Q: The target is a bacterial RNA-binding S4 domain-containing protein: MRLDQFLQKTGIVKRRSLAKEICDRGQVEIGGRSAKAAHEVSPKDILKVKFHDRRCTYTVLGIPQGNVKKEDRVKYAQLTSEERFHEE

The starting nanobody, with both chains numbered sequentially: QVQLQESGGGLVQSGGSLRLSCAASRNIRSLAFMGWYRQAPGNQRELVASILLDGTTDYVDSVKGRFTISRDIAENTVYLQMNSLNPEDTAVYYCKGIEASPGSSYDYWGKGTQVTVSS

Predicted complex (target, then binder):
């Protein structure tokens, strides 16, 4: 599954177009490197996502095969840390 | 491998309150998601309230302001405080837990407890 699709399906990012945009801006890292929107996501990947007011780290638990119910999001991505900051 | 047991259901007058309990057989810190569902006869089971491991809660719109989900980690128990009950809240209430790890997830369900709200 593409990284931008994964971010949207799991609810980390609300819209797929926004997920693609933040990937293209270098705001998503895997393994310490910026990941492109088309990057293939795998279980155990560590995603670092920079938002305007925080940086969140997720562990990929599984890859959805379709739409994800809100209650099932915990099966696919786990928030492992969150660092809040004021936007500069 | 997690057993969930609900209690606190019963018959209550409209406008009344009930507190449901869901006792888990293991440390609830291992459950990424715990939630209360309800099912009235002829309907699909619906999520009513949920709590995530980080303490984030969510509610279906019809119960917002009336129901409160909470937990006591030391007692391995999740609660649903139900206030201002009306007959439309009549259902079997189920507790659900989700255990998730890389490459693996498990759903656990309780047996359910009946809540009946009379007019």
């Amino acid at each position: 599954m593409r990284l931008d699709q994964f971010l949207q399906k799991t609810g980390i990012v609300k819209r797929r177009s926004l997920a693609k945009e933040i990937c293209d801006r270098g705001q998503v890292e895997i393994g310490g490197r910026s990941a492109k929107a088309a990057h293939e996501v795998s279980p155990k990947d560590i995603l670092k996502v920079k938002f305007h007011d925080r940086r969140c780290t997720y562990t990929v638990l599984g890859i959805p095969q379709g739409n994800v119910k809100k209650e099932d999001r915990v099966k696919y991505a786990q928030l492992t840390s969150e660092e809040r900051f004021h936007e500069e | 491998q997690v057993q969930l047991q609900e209690s606190g259901g019963g018959l209550v007058q409209s406008g009344g309150s009930l507190r449901l309990s869901c006792a888990a057989s293991r440390n609830i810190r291992s459950l990424a998601f715990m939630g209360w569902y309800r099912q009235a006869p002829g309907n699909q089971r619906e999520l009513v309230a949920s709590i995530l491991l980080d303490g984030t809660t969510d509610y279906v719109d019809s119960v917002k302001g009336r129901f409160t989900i909470s937990r006591d980690i030391a007692e391995n128990t999740v609660y649903l405080q139900m206030n201002s009950l009306n007959p439309e809240d009549t259902a079997v209430y189920y507790c659900k837990g989700i255990e998730a790890s890389p490459g693996s997830s498990y759903d656990y369900w309780g047996k359910g407890t009946q809540v009946t709200v009379s007019s």

A: However plausible they look, all the structures and binding effects here are computed, not measured.

Q: Would L52Y in the binder improve predicted binding over the starting design?

A: Yes, an improvement. In CDR2, L52 only grazes target V74, whereas tyrosine rests against it, probably because the larger ring reaches further. Binder framework residue L47 also gains contact with target E71. This variant becomes the template, the best design so far.

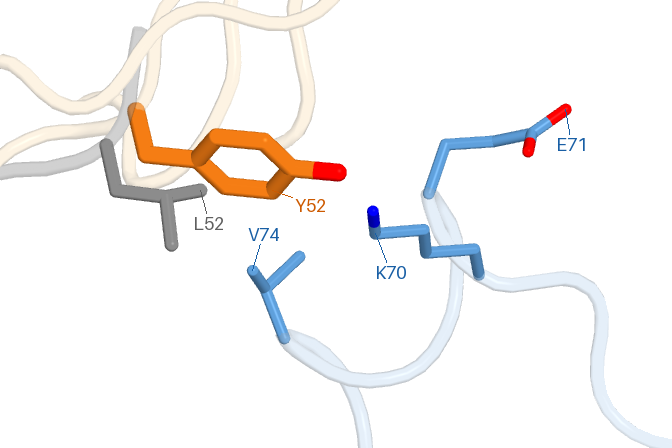
L52Y near target K70, E71 and V74, with the old side chain gray, the new one orange and target residues blue. Each close-up shows one of several predicted models, with close polar atoms joined by dashes; the description keeps to bonds found in a majority of the models.

Q: Say we engineer S105A into the template. Predicted gain, loss, or no real change?

A: A large loss. S105 in CDR3 lies against target K75, and with alanine no reliable binding arrangement emerges. That contact alone doesn't explain why removing a hydroxyl costs so much.

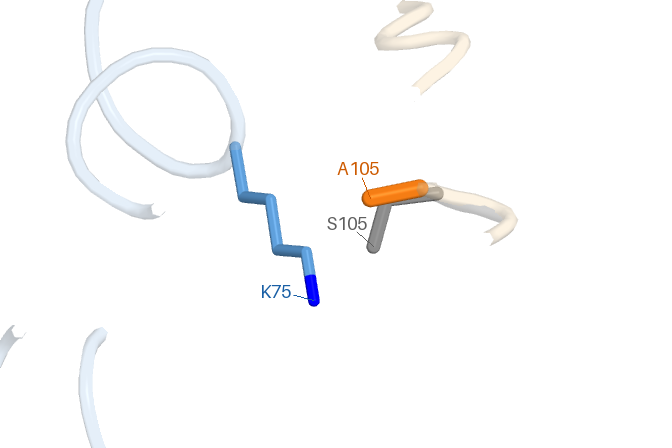
S105A overlaid on the template's pose, near target K75.

Q: How would you label K96P for predicted binding: gain, loss, or neutral?

A: Loss, a large one. The template's K96, in CDR3, forms a salt bridge with target D72, while the variant has no convincing placement. Proline removes the charge and may also distort the backbone.

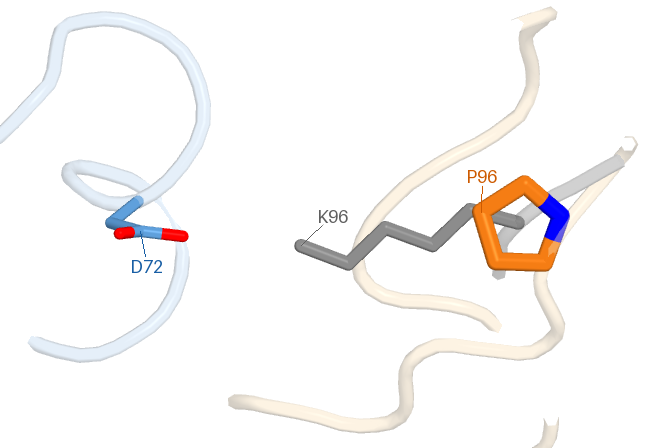
K96P overlaid on the template's pose, near target D72.

Q: Would Y52K be predicted to improve on the template?

A: No, a major setback. Tyrosine's contact with target V74 gives way to an uncertain complex. A flexible, charged lysine is probably a poor partner for that hydrophobic side chain.

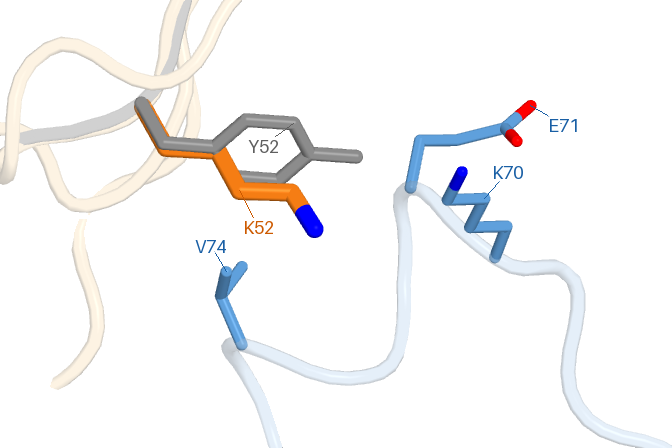
Y52K overlaid on the template's pose, near target K70, E71 and V74.

Q: Suppose we make K96H. What change in binding is expected?

A: A large loss, with no dependable pose. Histidine is shorter than lysine and mostly uncharged, so like proline it probably cannot keep the salt bridge to target D72.

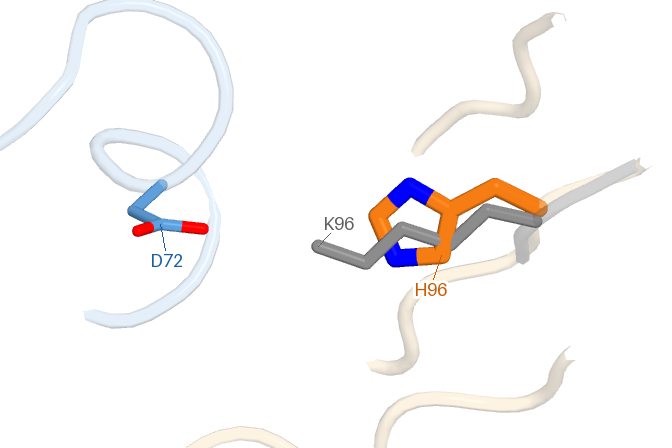
K96H overlaid on the template's pose, near target D72.

Q: Is A32K/S101R/S105A a predicted gain, a loss, or neutral?

A: Gain, and it becomes the template. In CDR1, A32 touches only target V74; the longer lysine also reaches L61 and hydrogen-bonds to Q78. Binder position 101 in CDR3 merely brushes target L61 before and after, and 105 stays against target K75. This round cannot apportion credit, but S105A, so costly alone, is evidently tolerated in this company.

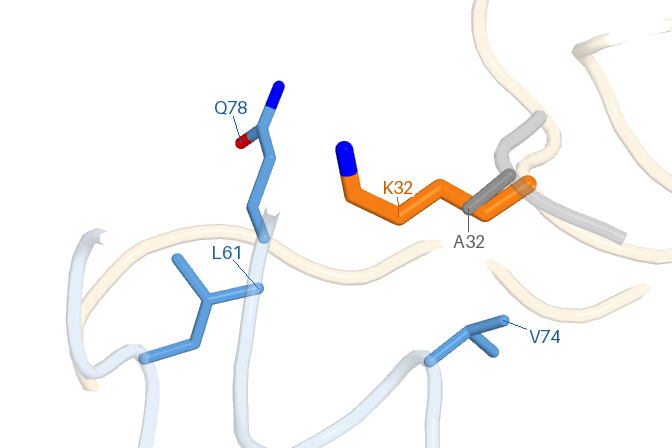
A32K near target L61, V74 and Q78.

Q: Would K32L/Y52L/D54N improve the prediction?

A: No, a major setback, leaving no trustworthy pose. Leucine at 32 cannot hydrogen-bond to target Q78, and leucine at 52 gives up the ring that now meets target E71 and V74. D54 in CDR2 has no consistent contact to lose. The first two swaps are likelier causes, though none is isolated.

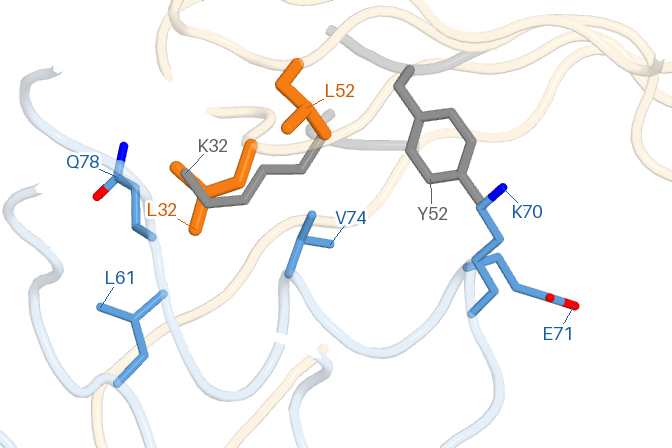
K32L and Y52L near target L61, K70, E71, V74 and Q78.

Q: Say we introduce F33I/I98T/D107Q. Does predicted binding rise, fall, or hold?

A: It falls steeply, and the binder's placement becomes uncertain. F33 in CDR1 rests on target E71. In CDR3, I98 covers target V74 and K75, and D107 forms a salt bridge with K75, though it sits near the like-charged D72. Losing a ring, hydrophobic surface and a charge pair could each contribute.

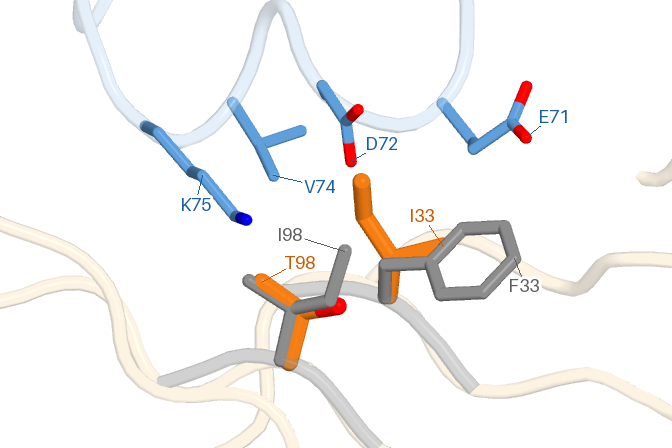
I98T and F33I overlaid on the template's pose, near target E71, D72, V74 and K75.

Q: Which label does the prediction give I98Y/G103I/D107T?

A: Loss, a large one, with no settled complex. Tyrosine may be too bulky for I98's place on target V74 and K75, and threonine drops the salt bridge to K75. G103 in CDR3 makes a backbone-to-backbone hydrogen bond with target L61, which a branched side chain might disrupt. These effects cannot be separated.

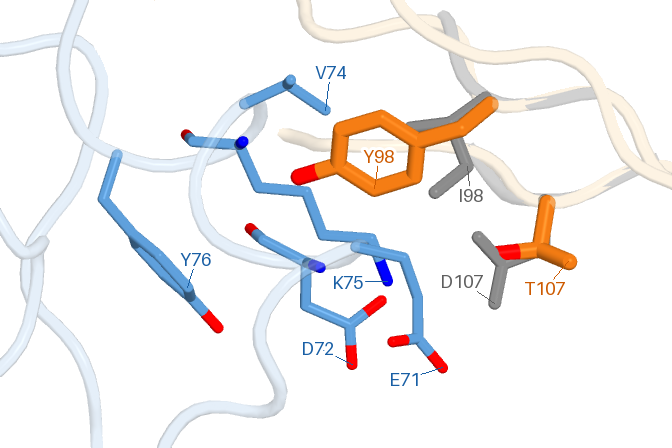
I98Y and D107T overlaid on the template's pose, near target E71, D72, V74, K75 and Y76.

Q: Would K32A be expected to bind better than the template?

A: No, a setback. Alanine keeps the contact with target V74 but loses L61 and the hydrogen bond to Q78. This single reversal isolates K32's contribution, which probably comes from its reach and polar tip.

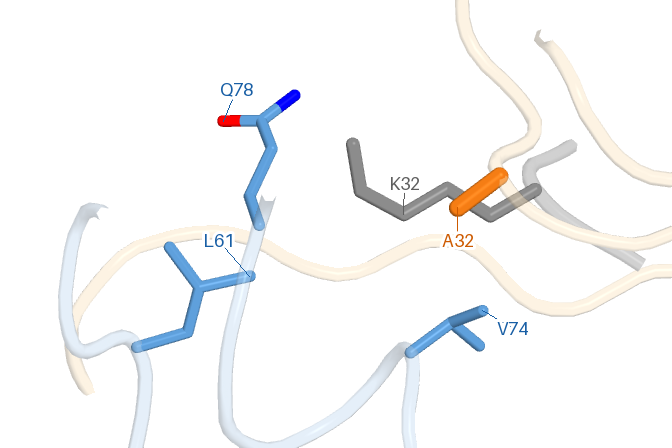
K32A near target L61, V74 and Q78.

Q: Say we put in Y106S. Predicted gain, loss, or no real change?

A: No real change. Neither tyrosine nor serine at this CDR3 position makes lasting contact with the target, which probably explains the indifference. The template keeps Y106.

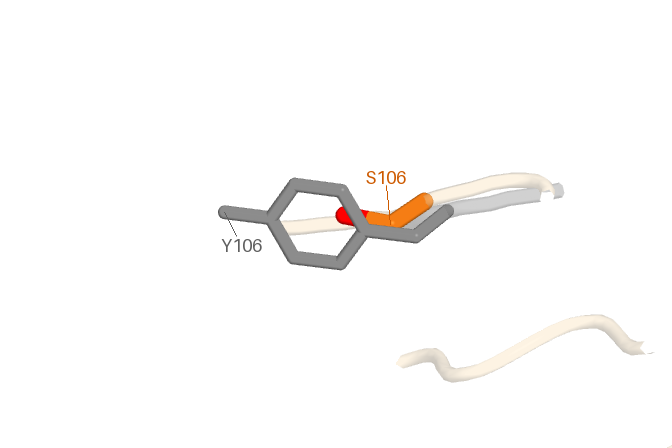
Y106S, with no target residue close enough to draw.

Q: How would you label predicted binding for K96T/R101I/A105L?

A: Loss, a large one, without a credible pose. In this template, K96 only skims target D72 and R101 only skims target L61, while A105 sits against target K75. The swaps remove two positive charges and add bulk at 105, and either change could matter.

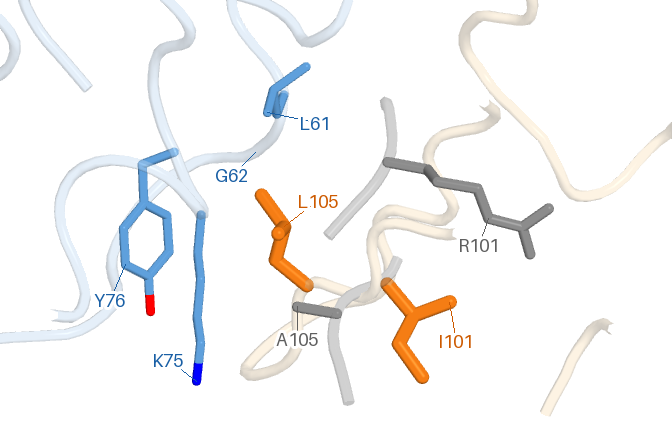
A105L and R101I near target L61, G62, K75 and Y76.

Q: Would A100W/R101H/A105T give us better predicted binding?

A: No, a major setback, and no clear binding arrangement emerges. A100 and A105 in CDR3 both nestle against target K75, so larger residues may crowd it. Histidine also replaces the arginine at the edge of target L61, so no single swap can be blamed.

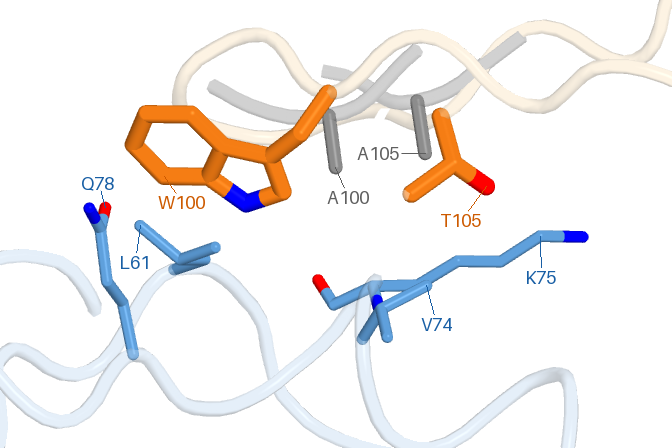
A100W and A105T overlaid on the template's pose, near target L61, V74, K75 and Q78.

Q: Suppose we make A105V alone. Gain, loss, or no real change in the prediction?

A: A large loss. Valine keeps alanine's contact with target K75 and adds one with L61, so lost contacts are not the explanation. Its branched side chain may fit poorly between the loop and the target.

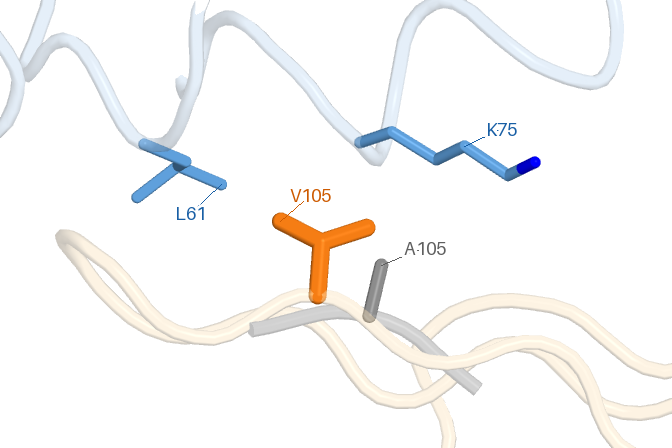
A105V near target L61 and K75.

Q: Is K32G/Y52F/R101S predicted as a gain, a loss, or neutral?

A: Loss, a large one, with the pose left in doubt. Glycine removes the side chain that reaches target L61, V74 and Q78. Phenylalanine keeps a ring for target E71 and V74 but lacks the hydroxyl, and serine replaces the arginine bordering L61. Losing K32 is probably part of it, as K32A suggests, but the other shares are unknown.

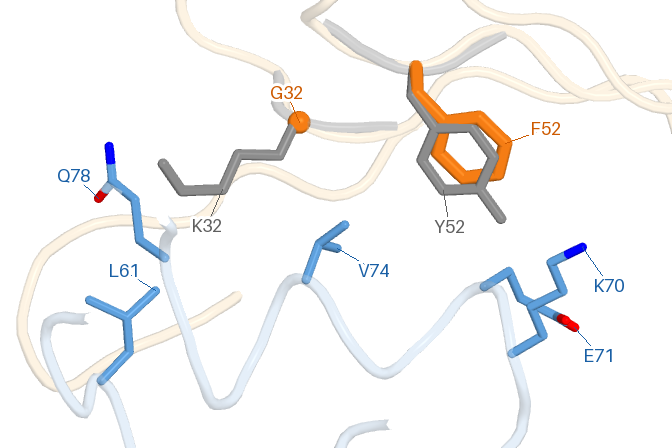
Y52F and K32G overlaid on the template's pose, near target L61, K70, E71, V74 and Q78.

Q: Would P102I improve predicted binding over the template?

A: Yes, an improvement, and it is carried forward. P102 in CDR3 touches target K44 and L61; isoleucine keeps both and adds T59. Its branched hydrophobic side chain probably covers this patch of strand and loop more fully.

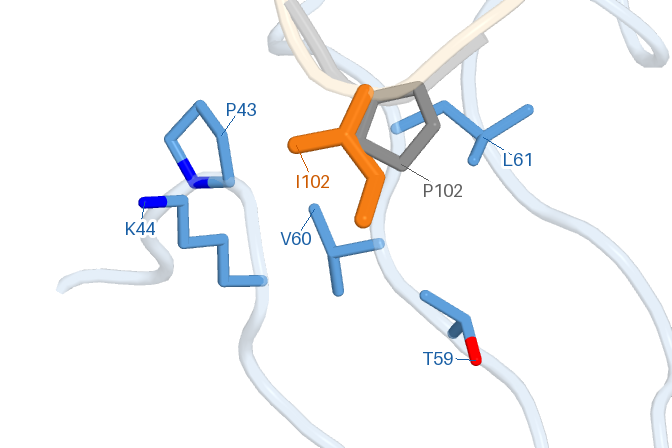
P102I near target P43, K44, T59, V60 and L61.

Q: Which design comes out best overall?

A: The one carrying A32K/L52Y/S101R/P102I/S105A, which has a confidently modelled interface and is predicted to bind far better than the start: QVQLQESGGGLVQSGGSLRLSCAASRNIRSLKFMGWYRQAPGNQRELVASIYLDGTTDYVDSVKGRFTISRDIAENTVYLQMNSLNPEDTAVYYCKGIEARIGSAYDYWGKGTQVTVSS

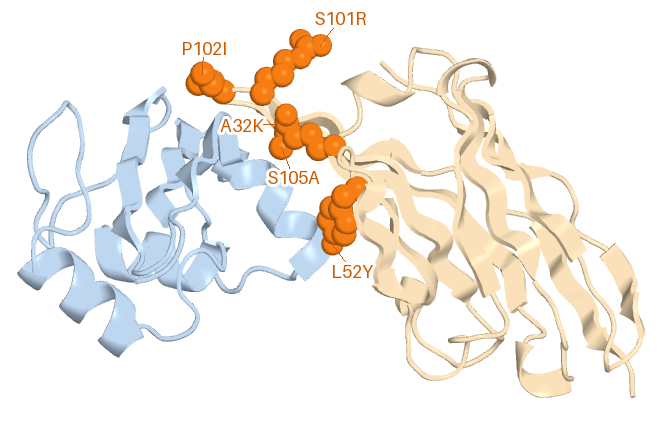
The final complex, with the target pale blue, the binder pale orange and side chains that differ from the start as orange spheres.

Q: What does this target want from a binder?

A: The predictions favor hydrophobic cover for its helical stretch around E71, V74 and K75, supplied by binder F33, L47, Y52 and I98, with tyrosine preferred to leucine or lysine at 52. Complementary charges surround that core: binder D58 pairs with target K70, K96 with target D72, and D107 with target K75. Of these pairs, only K96 is probed by single swaps.

They also favor a long hydrogen-bond donor such as lysine at binder 32 to reach target Q78, and isoleucine at 102 over target K44, T59 and L61, next to the backbone bond from binder G103 to L61. Binder 106 appears tolerant, at least of serine.

The predictions argue against removing the charge at 96, shortening 32, or adding bulk at 105 and possibly 100, both beside target K75. Small is not sufficient at 105, though: alanine is favored only as part of the combination with K32 and R101.